Designing a nanobody against a ubiquitin-like domain

The target is a ubiquitin-like domain-containing protein from the insect group Endopterygota, and the sequence used may be just one domain of it.

Target sequence: MIITLKNLQQQTFTIEIDPSKTVKDLKDKIEAQEKYPALHQKLIYAGKILVDDDPLTQYNIDEKKFIVVMVSKPKVAETSTSNTDDAAKERTRYF

Starting nanobody: QVQLQESGGGLVQAGGSLRLSCAASGSTFSINYYGWYRQAPGKEREQVAGIFSDGDTDYADSVKGRFTISRDNDTVYLQMNSLKPEDTAVYYCAAVEVESDYSDGPKKYWGQGTQVTVSS

Modelled complex:
């Protein structure tokens, strides 16, 4: 299935994942693609915070909707690989 | 619609303590996160502490071990201990709402702020 995610800056991205996988597996894919540390991700769907050990099928995710991703700690201080140069705005916010 | 009102700011000597309160009113059942932010003159607003609806918390490194966020229903607190002059700022409460009925995305709400001044 293709999951659409949205952050607090209204930016979107997609993750392709087998719906039999867990929320933790989704967080790991998000980390690989977007560099958000999985341990610091909060995923929210339909007013619920998604729990790591739950299968994605438990949440009845509609591919026409999105999951909100919040990252509680900045990734920038922990990575020496700088830049996302695509920020038209002056800086990146996690909240 | 959510409204946030901060209170508890003031003048305190370095090493002192303050407790900030944030009262949320309106349709608060869809709020998944409350946060405290601060802004000093000429600086950008920065996250200080946050609490999620599952009880998980996070803190900026500069305040970790000195500040404690807590929540009681629709009131959020920030206990600030061992205050330093560099903690001087306007402190803002924020809330993030993710509605159960799909909408245009997450909504952020802000309070008007409360001044905290730490004298040396």
């Amino acid at each position: 299935m293709i999951i659409t995610l949205k952050n607090l800056q209204q930016q979107t991205f997609t993750i392709e994942i087998d719906p039999s996988k867990t929320v933790k597996d989704l967080k790991d894919k998000i980390e690989a693609q977007e560099k958000y540390p999985a341990l610091h991700q909060k995923l929210i769907y339909a007013g619920k915070i998604l729990v790591d050990d739950d299968p994605l099928t438990q949440y009845n995710i509609d591919e026409k909707k999105f999951i909100v991703v919040m990252v509680s700690k900045p990734k920038v201080a922990e990575t020496s690989t700088s830049n996302t140069d695509d920020a038209a705005k002056e800086r990146t916010r996690y909240f | 619609q959510v409204q946030l009102q901060e209170s508890g700011g003031g003048l305190v000597q370095a090493g002192g303590s303050l407790r900030l309160s944030c009262a949320a009113s309106g349709s608060t059942f869809s709020i998944n996160y409350y946060g405290w932010y601060r802004q000093a003159p000429g600086k950008e607003r920065e996250q200080v502490a946050g609490i999620f609806s599952d009880g998980d918390t996070d803190y900026a490194d500069s305040v970790k071990g000195r500040f404690t966020i807590s929540r009681d229903n629709d009131t959020v607190y920030l206990q600030m201990n061992s205050l330093k002059p560099e903690d001087t700022a306007v402190y803002y409460c924020a809330a993030v709402e993710v509605e159960s009925d799909y909408s245009d995305g997450p909504k952020k709400y802000w309070g008007q702020g409360t001044q905290v001044t730490v004298s040396s």

The site is a hydrophobic patch formed by target L8, I44, V68 and M70, bordered by lysines K6, K42 and K65 and joined by the terminal F95. The nanobody meets it mainly through its three binding loops, CDR1, CDR2 and CDR3. Numbering is sequential along each chain and follows no antibody scheme.

Every structure and outcome here is a computed prediction, not a laboratory measurement. Each round makes one or two substitutions in the binder and is judged against the best design so far.

Round 1 makes K108R in CDR3, where the lysine only grazes target L8 and F95. The substitution is predicted to be tolerated, with no gain, and is not kept. Arginine rests against F95 and hydrogen-bonds to its backbone, but binder N32 loses its hydrogen bond to target G47, so the changes may cancel.

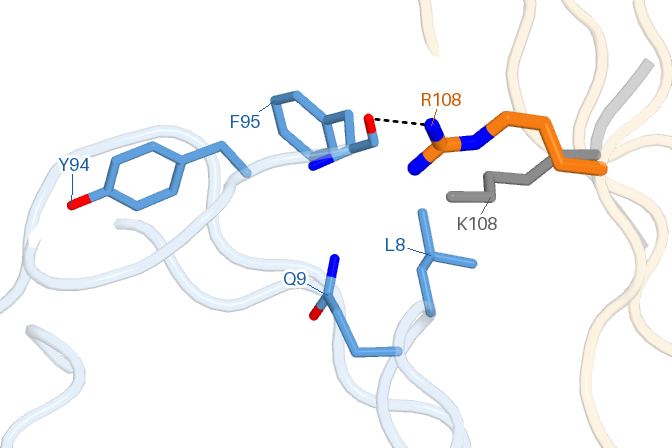
K108R near target L8 and F95, with the old side chain in gray, the new one in orange and target residues in blue. Here and below, any dashes link polar atoms that lie close in one sampled model; only those that persist from model to model count as bonds in the text.

Round 2 combines P106N and K108L in CDR3. The proline lies against target K6, L8 and V68, with a backbone hydrogen bond to Q10, while the lysine is peripheral. The predicted effect is strongly negative, and the pair is dropped. The model finds no reliable binding arrangement. Polar asparagine may suit that hydrophobic surface poorly, though either substitution could be responsible.

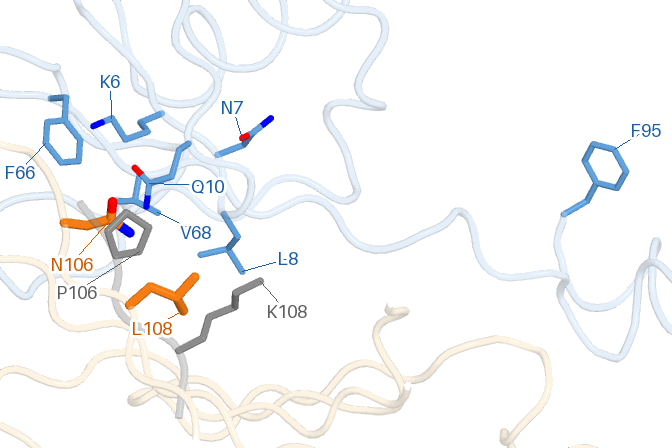
P106N and K108L beside target K6, L8, Q10, V68 and F95.

Round 3 tries D58N in CDR2, where the aspartate touches and hydrogen-bonds to target S72. This is expected to help, and it becomes the best design so far. Asparagine lies against target F95 instead, and binder F52 gains contact with target I49. A neutral amide may sit more easily beside the F95 ring in this pose, although the contacts do not settle the cause.

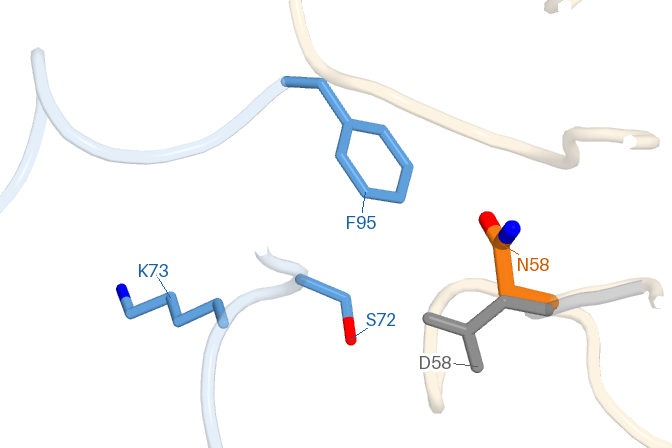
D58N with target S72, K73 and F95.

Round 4 makes S100P at a CDR3 serine that touches target A46. By the model, binding is about equally likely, so serine stays. Proline keeps the A46 contact, while binder N32 loses its bond to target G47. The loop apparently accepts a more rigid residue without profiting from it.

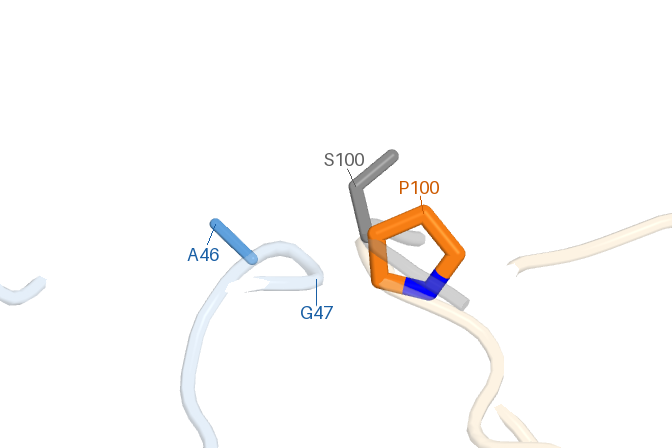
S100P next to target A46 and G47.

Round 5 pairs S53G with D54V in CDR2. The serine hardly reaches target I49, whereas the aspartate touches I49 and forms a salt bridge with target K42. The pair is predicted to be very damaging and is discarded. No dependable pose emerges. Valine cannot pair with the lysine's charge and glycine may loosen the loop, and the two effects cannot be separated.

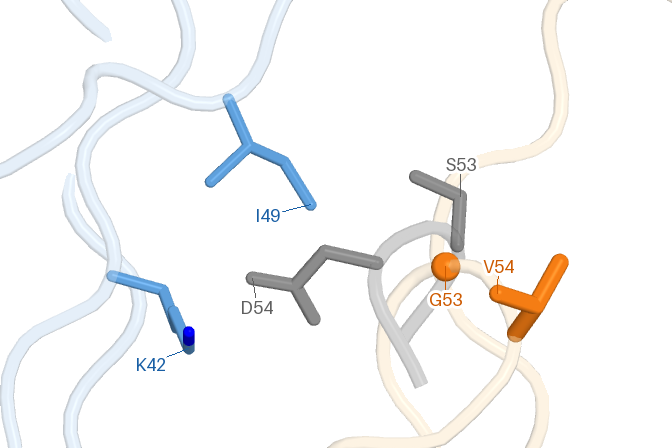
S53G and D54V near target K42 and I49, with the variant overlaid on the earlier pose.

Round 6 brings F52L in CDR2 and G105N in CDR3. The phenylalanine sits among target K42, I49, M70 and F95, and the glycine just brushes K6 and Q10. These substitutions are expected to reduce affinity sharply and are not kept. The model cannot place the binder with confidence. Leucine may fill less of the ring's space, or the loop may need glycine's flexibility.

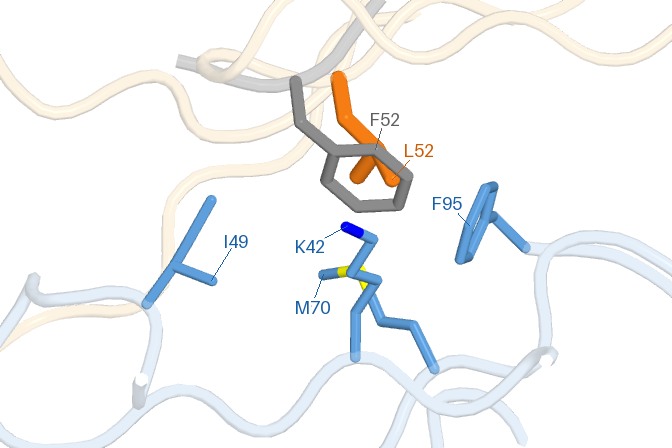
F52L among target K42, I49, M70 and F95.

Round 7 makes Y59K in CDR2 and P106W in CDR3. The tyrosine has no lasting target contact, and the proline meets target K6, L8, Q10 and V68. The predicted effect is positive, and both are carried forward. The pose shifts, with tryptophan covering L8, Q10 and V68 and hydrogen-bonding to the backbone of target N7. The backbone of binder K59 bonds to target R91, and framework residues Y37 and E44 gain a hydrogen bond to target F95 and a salt bridge to target K89, respectively. A broad ring plausibly covers the hydrophobic patch better, but this round alone cannot assign the credit.

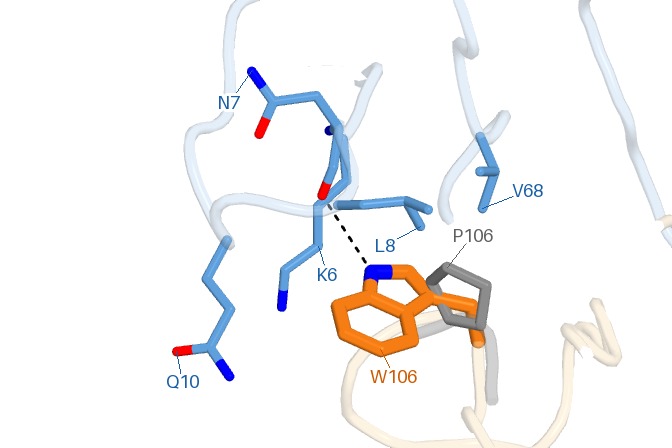
P106W against target N7, L8, Q10 and V68.

Round 8 tests N32R in CDR1 with V96A in CDR3. The asparagine touches target I44 and G47 and hydrogen-bonds to the G47 backbone, while the valine contacts target L8. By the model, this variant is far less likely to bind, and it is set aside. Its placement is uncertain. Arginine may be too long for the space, and alanine offers L8 less hydrophobic surface.

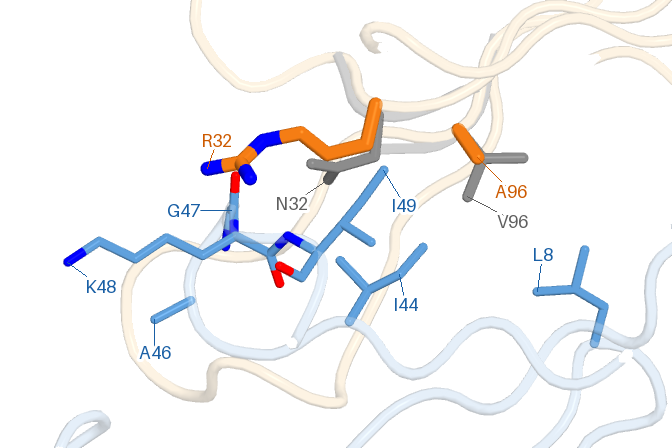
N32R and V96A near target L8, I44 and G47, with the variant superimposed on the earlier pose.

Round 9 makes K59Y and W106Y. The lysine bonds to target R91 through its backbone, and the tryptophan spans target L8, Q10 and V68 while bonding to N7. The pair is predicted to be neutral, leaving the best design so far unchanged. Binder Y59 makes the same backbone bond, and Y106 covers the same surface, with hydrogen bonds to Q10 and the L8 backbone. Since position 59 is back to tyrosine at no evident cost, the aromatic ring at 106 is the likelier source of the gain in round 7.

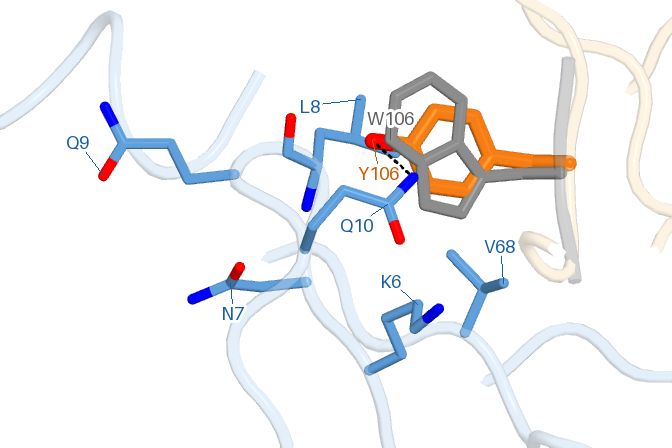
W106Y with target N7, L8, Q10 and V68.

Round 10 makes F52Y and D54N in CDR2. The phenylalanine contacts target K42, I49, M70 and F95, and the aspartate pairs with K42 and touches I49. This is expected to hurt badly, and neither is kept. Tyrosine retains K42 and M70 but loses I49 and F95, while asparagine retains I49 without the salt bridge. Hydrogen bonds from binder Q47 and N58 to the target's C-terminal stretch also disappear. The added hydroxyl, the missing charge or both could explain the loss.

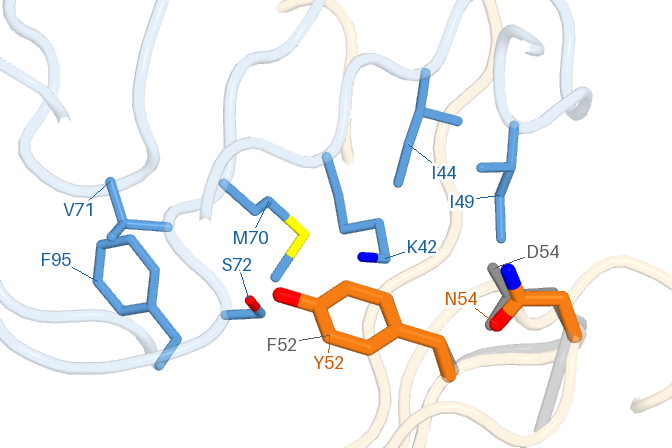
F52Y and D54N around target K42, I49, M70 and F95.

Round 11 tries V98W in CDR3. The valine nestles against target I44 and V68, and its backbone hydrogen-bonds to that of target G47. The predicted effect is severely negative, so valine remains. No convincing complex forms in the model, probably because tryptophan is too bulky for this central spot.

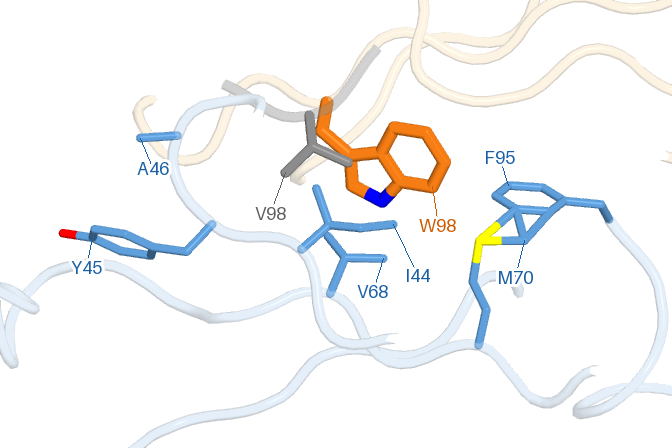
V98W facing target I44, V68 and M70.

Round 12 combines D56G in CDR2 with D104Y in CDR3. These aspartates form salt bridges with target K42 and K6 respectively, and D104 also bonds to K6 through its backbone. The pair is expected to reduce affinity greatly and is rejected. The model settles on no trustworthy pose. Both substitutions take a negative charge away from a target lysine, a plausible cause, though their shares are unknown.

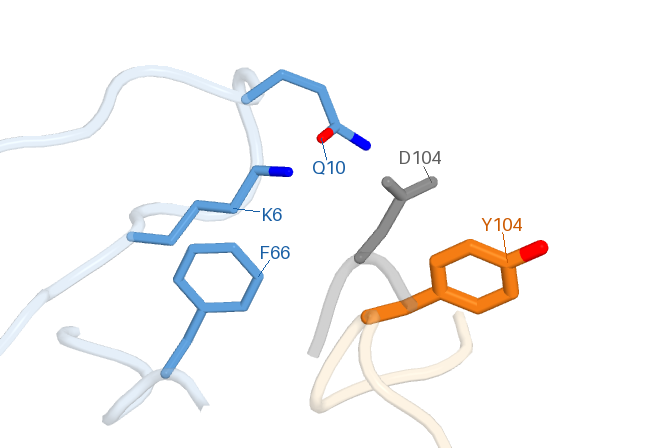
D104Y near target K6, Q10 and F66.

Round 13 makes N58D and W106F. The asparagine hydrogen-bonds to target R91 and touches F95, and the tryptophan contacts target N7, L8, Q10 and V68. The pair is predicted to be tolerated, without advantage, and is not adopted. Aspartate returns to target S72, phenylalanine keeps only L8 and V68, and the framework loses its links to target K89, R91 and T92. Covering L8 and V68 may be the ring's main contribution, with its hydrogen bonds secondary.

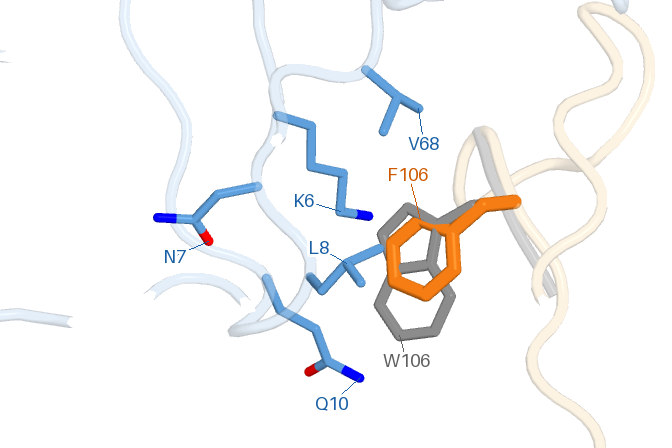
W106F beside target N7, L8, Q10 and V68.

Round 14 tests D101E at a CDR3 aspartate that forms a salt bridge with target K65. It is expected to hurt, and aspartate stays. Glutamate still makes the salt bridge, so the contacts do not explain the loss. The longer side chain may be harder to hold in place.

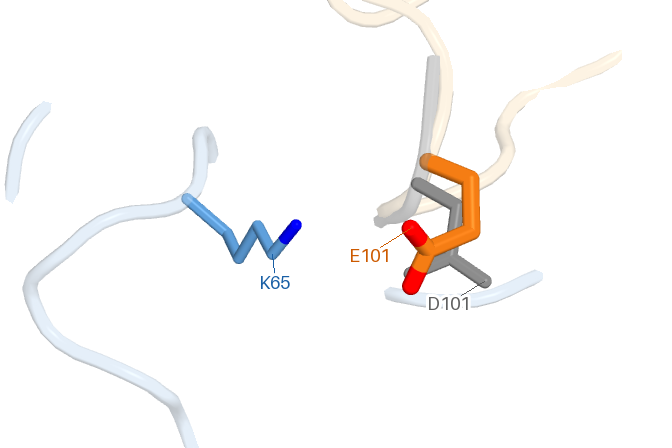
D101E opposite target K65.

Round 15 makes V98T at the valine that meets target I44, V68 and G47. The model finds this variant much less likely to bind, and it is dropped. Threonine still touches I44 and V68, but the backbone bond to G47 goes, as do framework links to target K89, R91 and T92. Threonine is close to valine in size, so the likely cost is a polar hydroxyl on a hydrophobic surface.

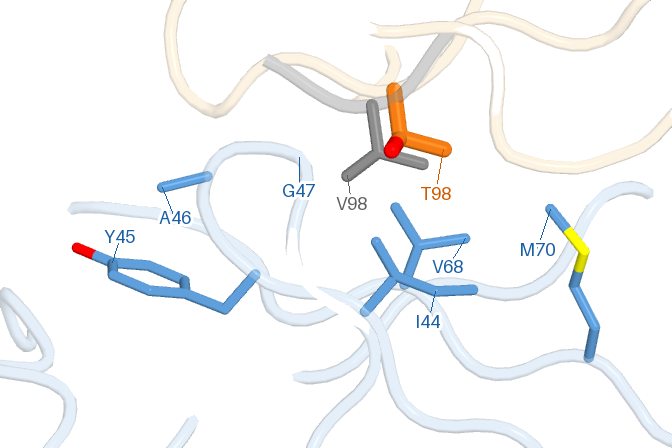
V98T against target I44, G47 and V68.

Round 16 pairs F52A with D101N, replacing the CDR2 ring among target K42, I49, M70 and F95 and the CDR3 partner of target K65. The predicted effect is strongly negative, and both are discarded. The binder has no well-defined pose. Alanine would leave a gap and asparagine cannot form a salt bridge, so either may contribute.

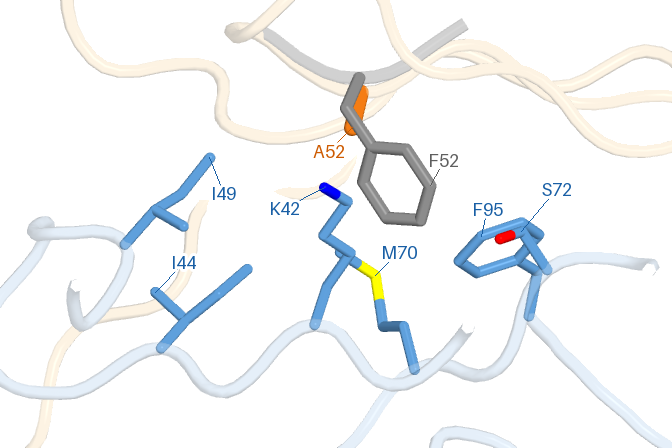
F52A amid target K42, I49, M70 and F95.

Round 17 makes F52Q at that same ring, together with S100Q in CDR3. In the current pose the serine touches target Y45 and K65, with a backbone hydrogen bond to K65. These substitutions are predicted to be highly damaging and are not kept. Again the model cannot dock the binder reliably. Polar glutamine is probably a poor replacement for the ring, although the longer residue at 100 may also interfere.

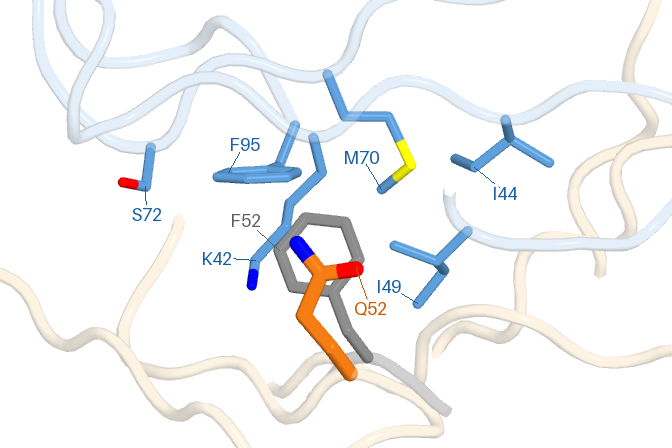
F52Q surrounded by target K42, I49, M70 and F95.

Round 18 combines N58D in CDR2 with K108R in CDR3. The asparagine contacts target R91 and F95, and the lysine now hydrogen-bonds to the F95 backbone. The pair is expected to enhance affinity and becomes the best design so far. Aspartate stays against F95 and forms a salt bridge with target R93, while arginine lies against target L8. Binder Q47 and K59 also bond to R93, and framework links to target K89, R91 and T92 are lost. The new charge pair may explain why aspartate suits a position where asparagine was earlier preferred. Yet N58D gave no gain alongside W106F, and K108R gave none alone, so the benefit seems to depend on context.

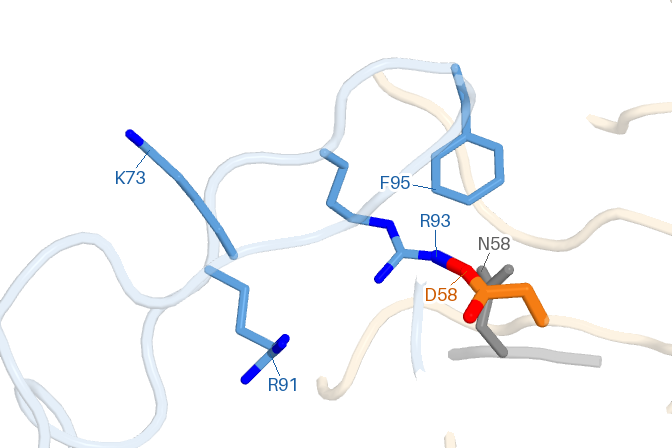
N58D with target R91, R93 and F95.

Round 19 makes S100W and R108G in CDR3. The serine touches target Y45 and K65, and the arginine touches target L8. This is expected to hurt greatly, and neither is kept. Tryptophan adds contact with target A46, but glycine leaves L8 and the pose shifts. Binder A94 and V96 pick up target F95 as binder Y33 and Q47 lose it, and Q47 also loses target R93. The bulky ring, the missing arginine or both may displace the binder.

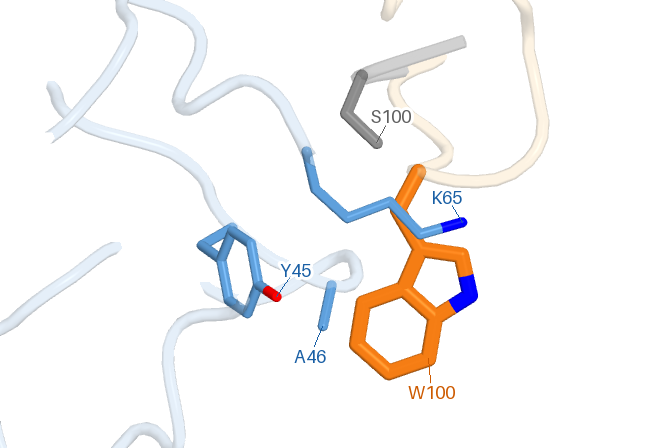
S100W by target Y45, A46 and K65, with the old binder overlaid on the new pose.

The best design overall comes from round 18. It carries Y59K, P106W and K108R, with position 58 back to its original aspartate. By the model, it is far more likely to bind than the starting nanobody, and its interface is predicted with confidence.

Final sequence: QVQLQESGGGLVQAGGSLRLSCAASGSTFSINYYGWYRQAPGKEREQVAGIFSDGDTDKADSVKGRFTISRDNDTVYLQMNSLKPEDTAVYYCAAVEVESDYSDGWKRYWGQGTQVTVSS

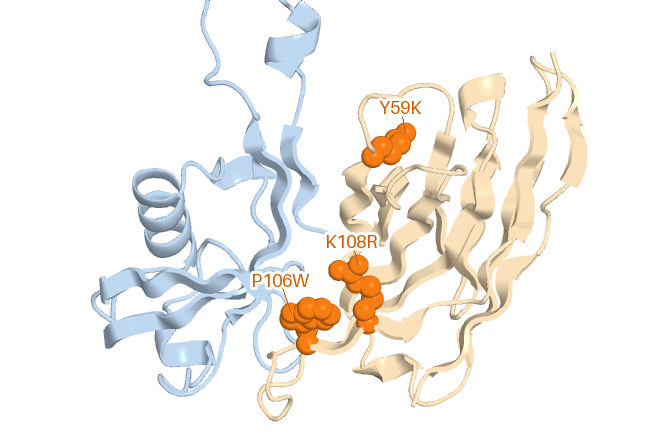
The whole final complex, with the target in pale blue, the binder in pale orange and the side chains that differ from the start as orange spheres.

For this target, the predictions favor a closely fitted hydrophobic center. Binder position 98 does best with valine against target I44 and V68, and fares poorly with bulky tryptophan or polar threonine. Position 106 favors an aromatic ring over target L8 and V68, with tryptophan, tyrosine and phenylalanine all appearing workable. Phenylalanine is the safest choice at 52, against target K42, I44, M70 and F95. Every replacement there was predicted to hurt, though always alongside another substitution. Similar paired evidence supports keeping binder N32 at target G47 and binder V96 at target L8.

Around that center, the predictions favor aspartates facing the target's positive charges: binder D54 and D56 at target K42, D101 at target K65, D104 at target K6 and, in the final setting, D58 at target R93. Variants lacking any of the lysine partners do poorly, although each carries a second substitution, and even lengthening D101 to glutamate is unfavorable. Position 59 works through its backbone and accepts lysine or tyrosine. The evidence leans toward a compact residue at 100 and a long, basic one at 108. The changes to avoid are those that crowd the hydrophobic center, make it more polar or strip negative charge from its rim.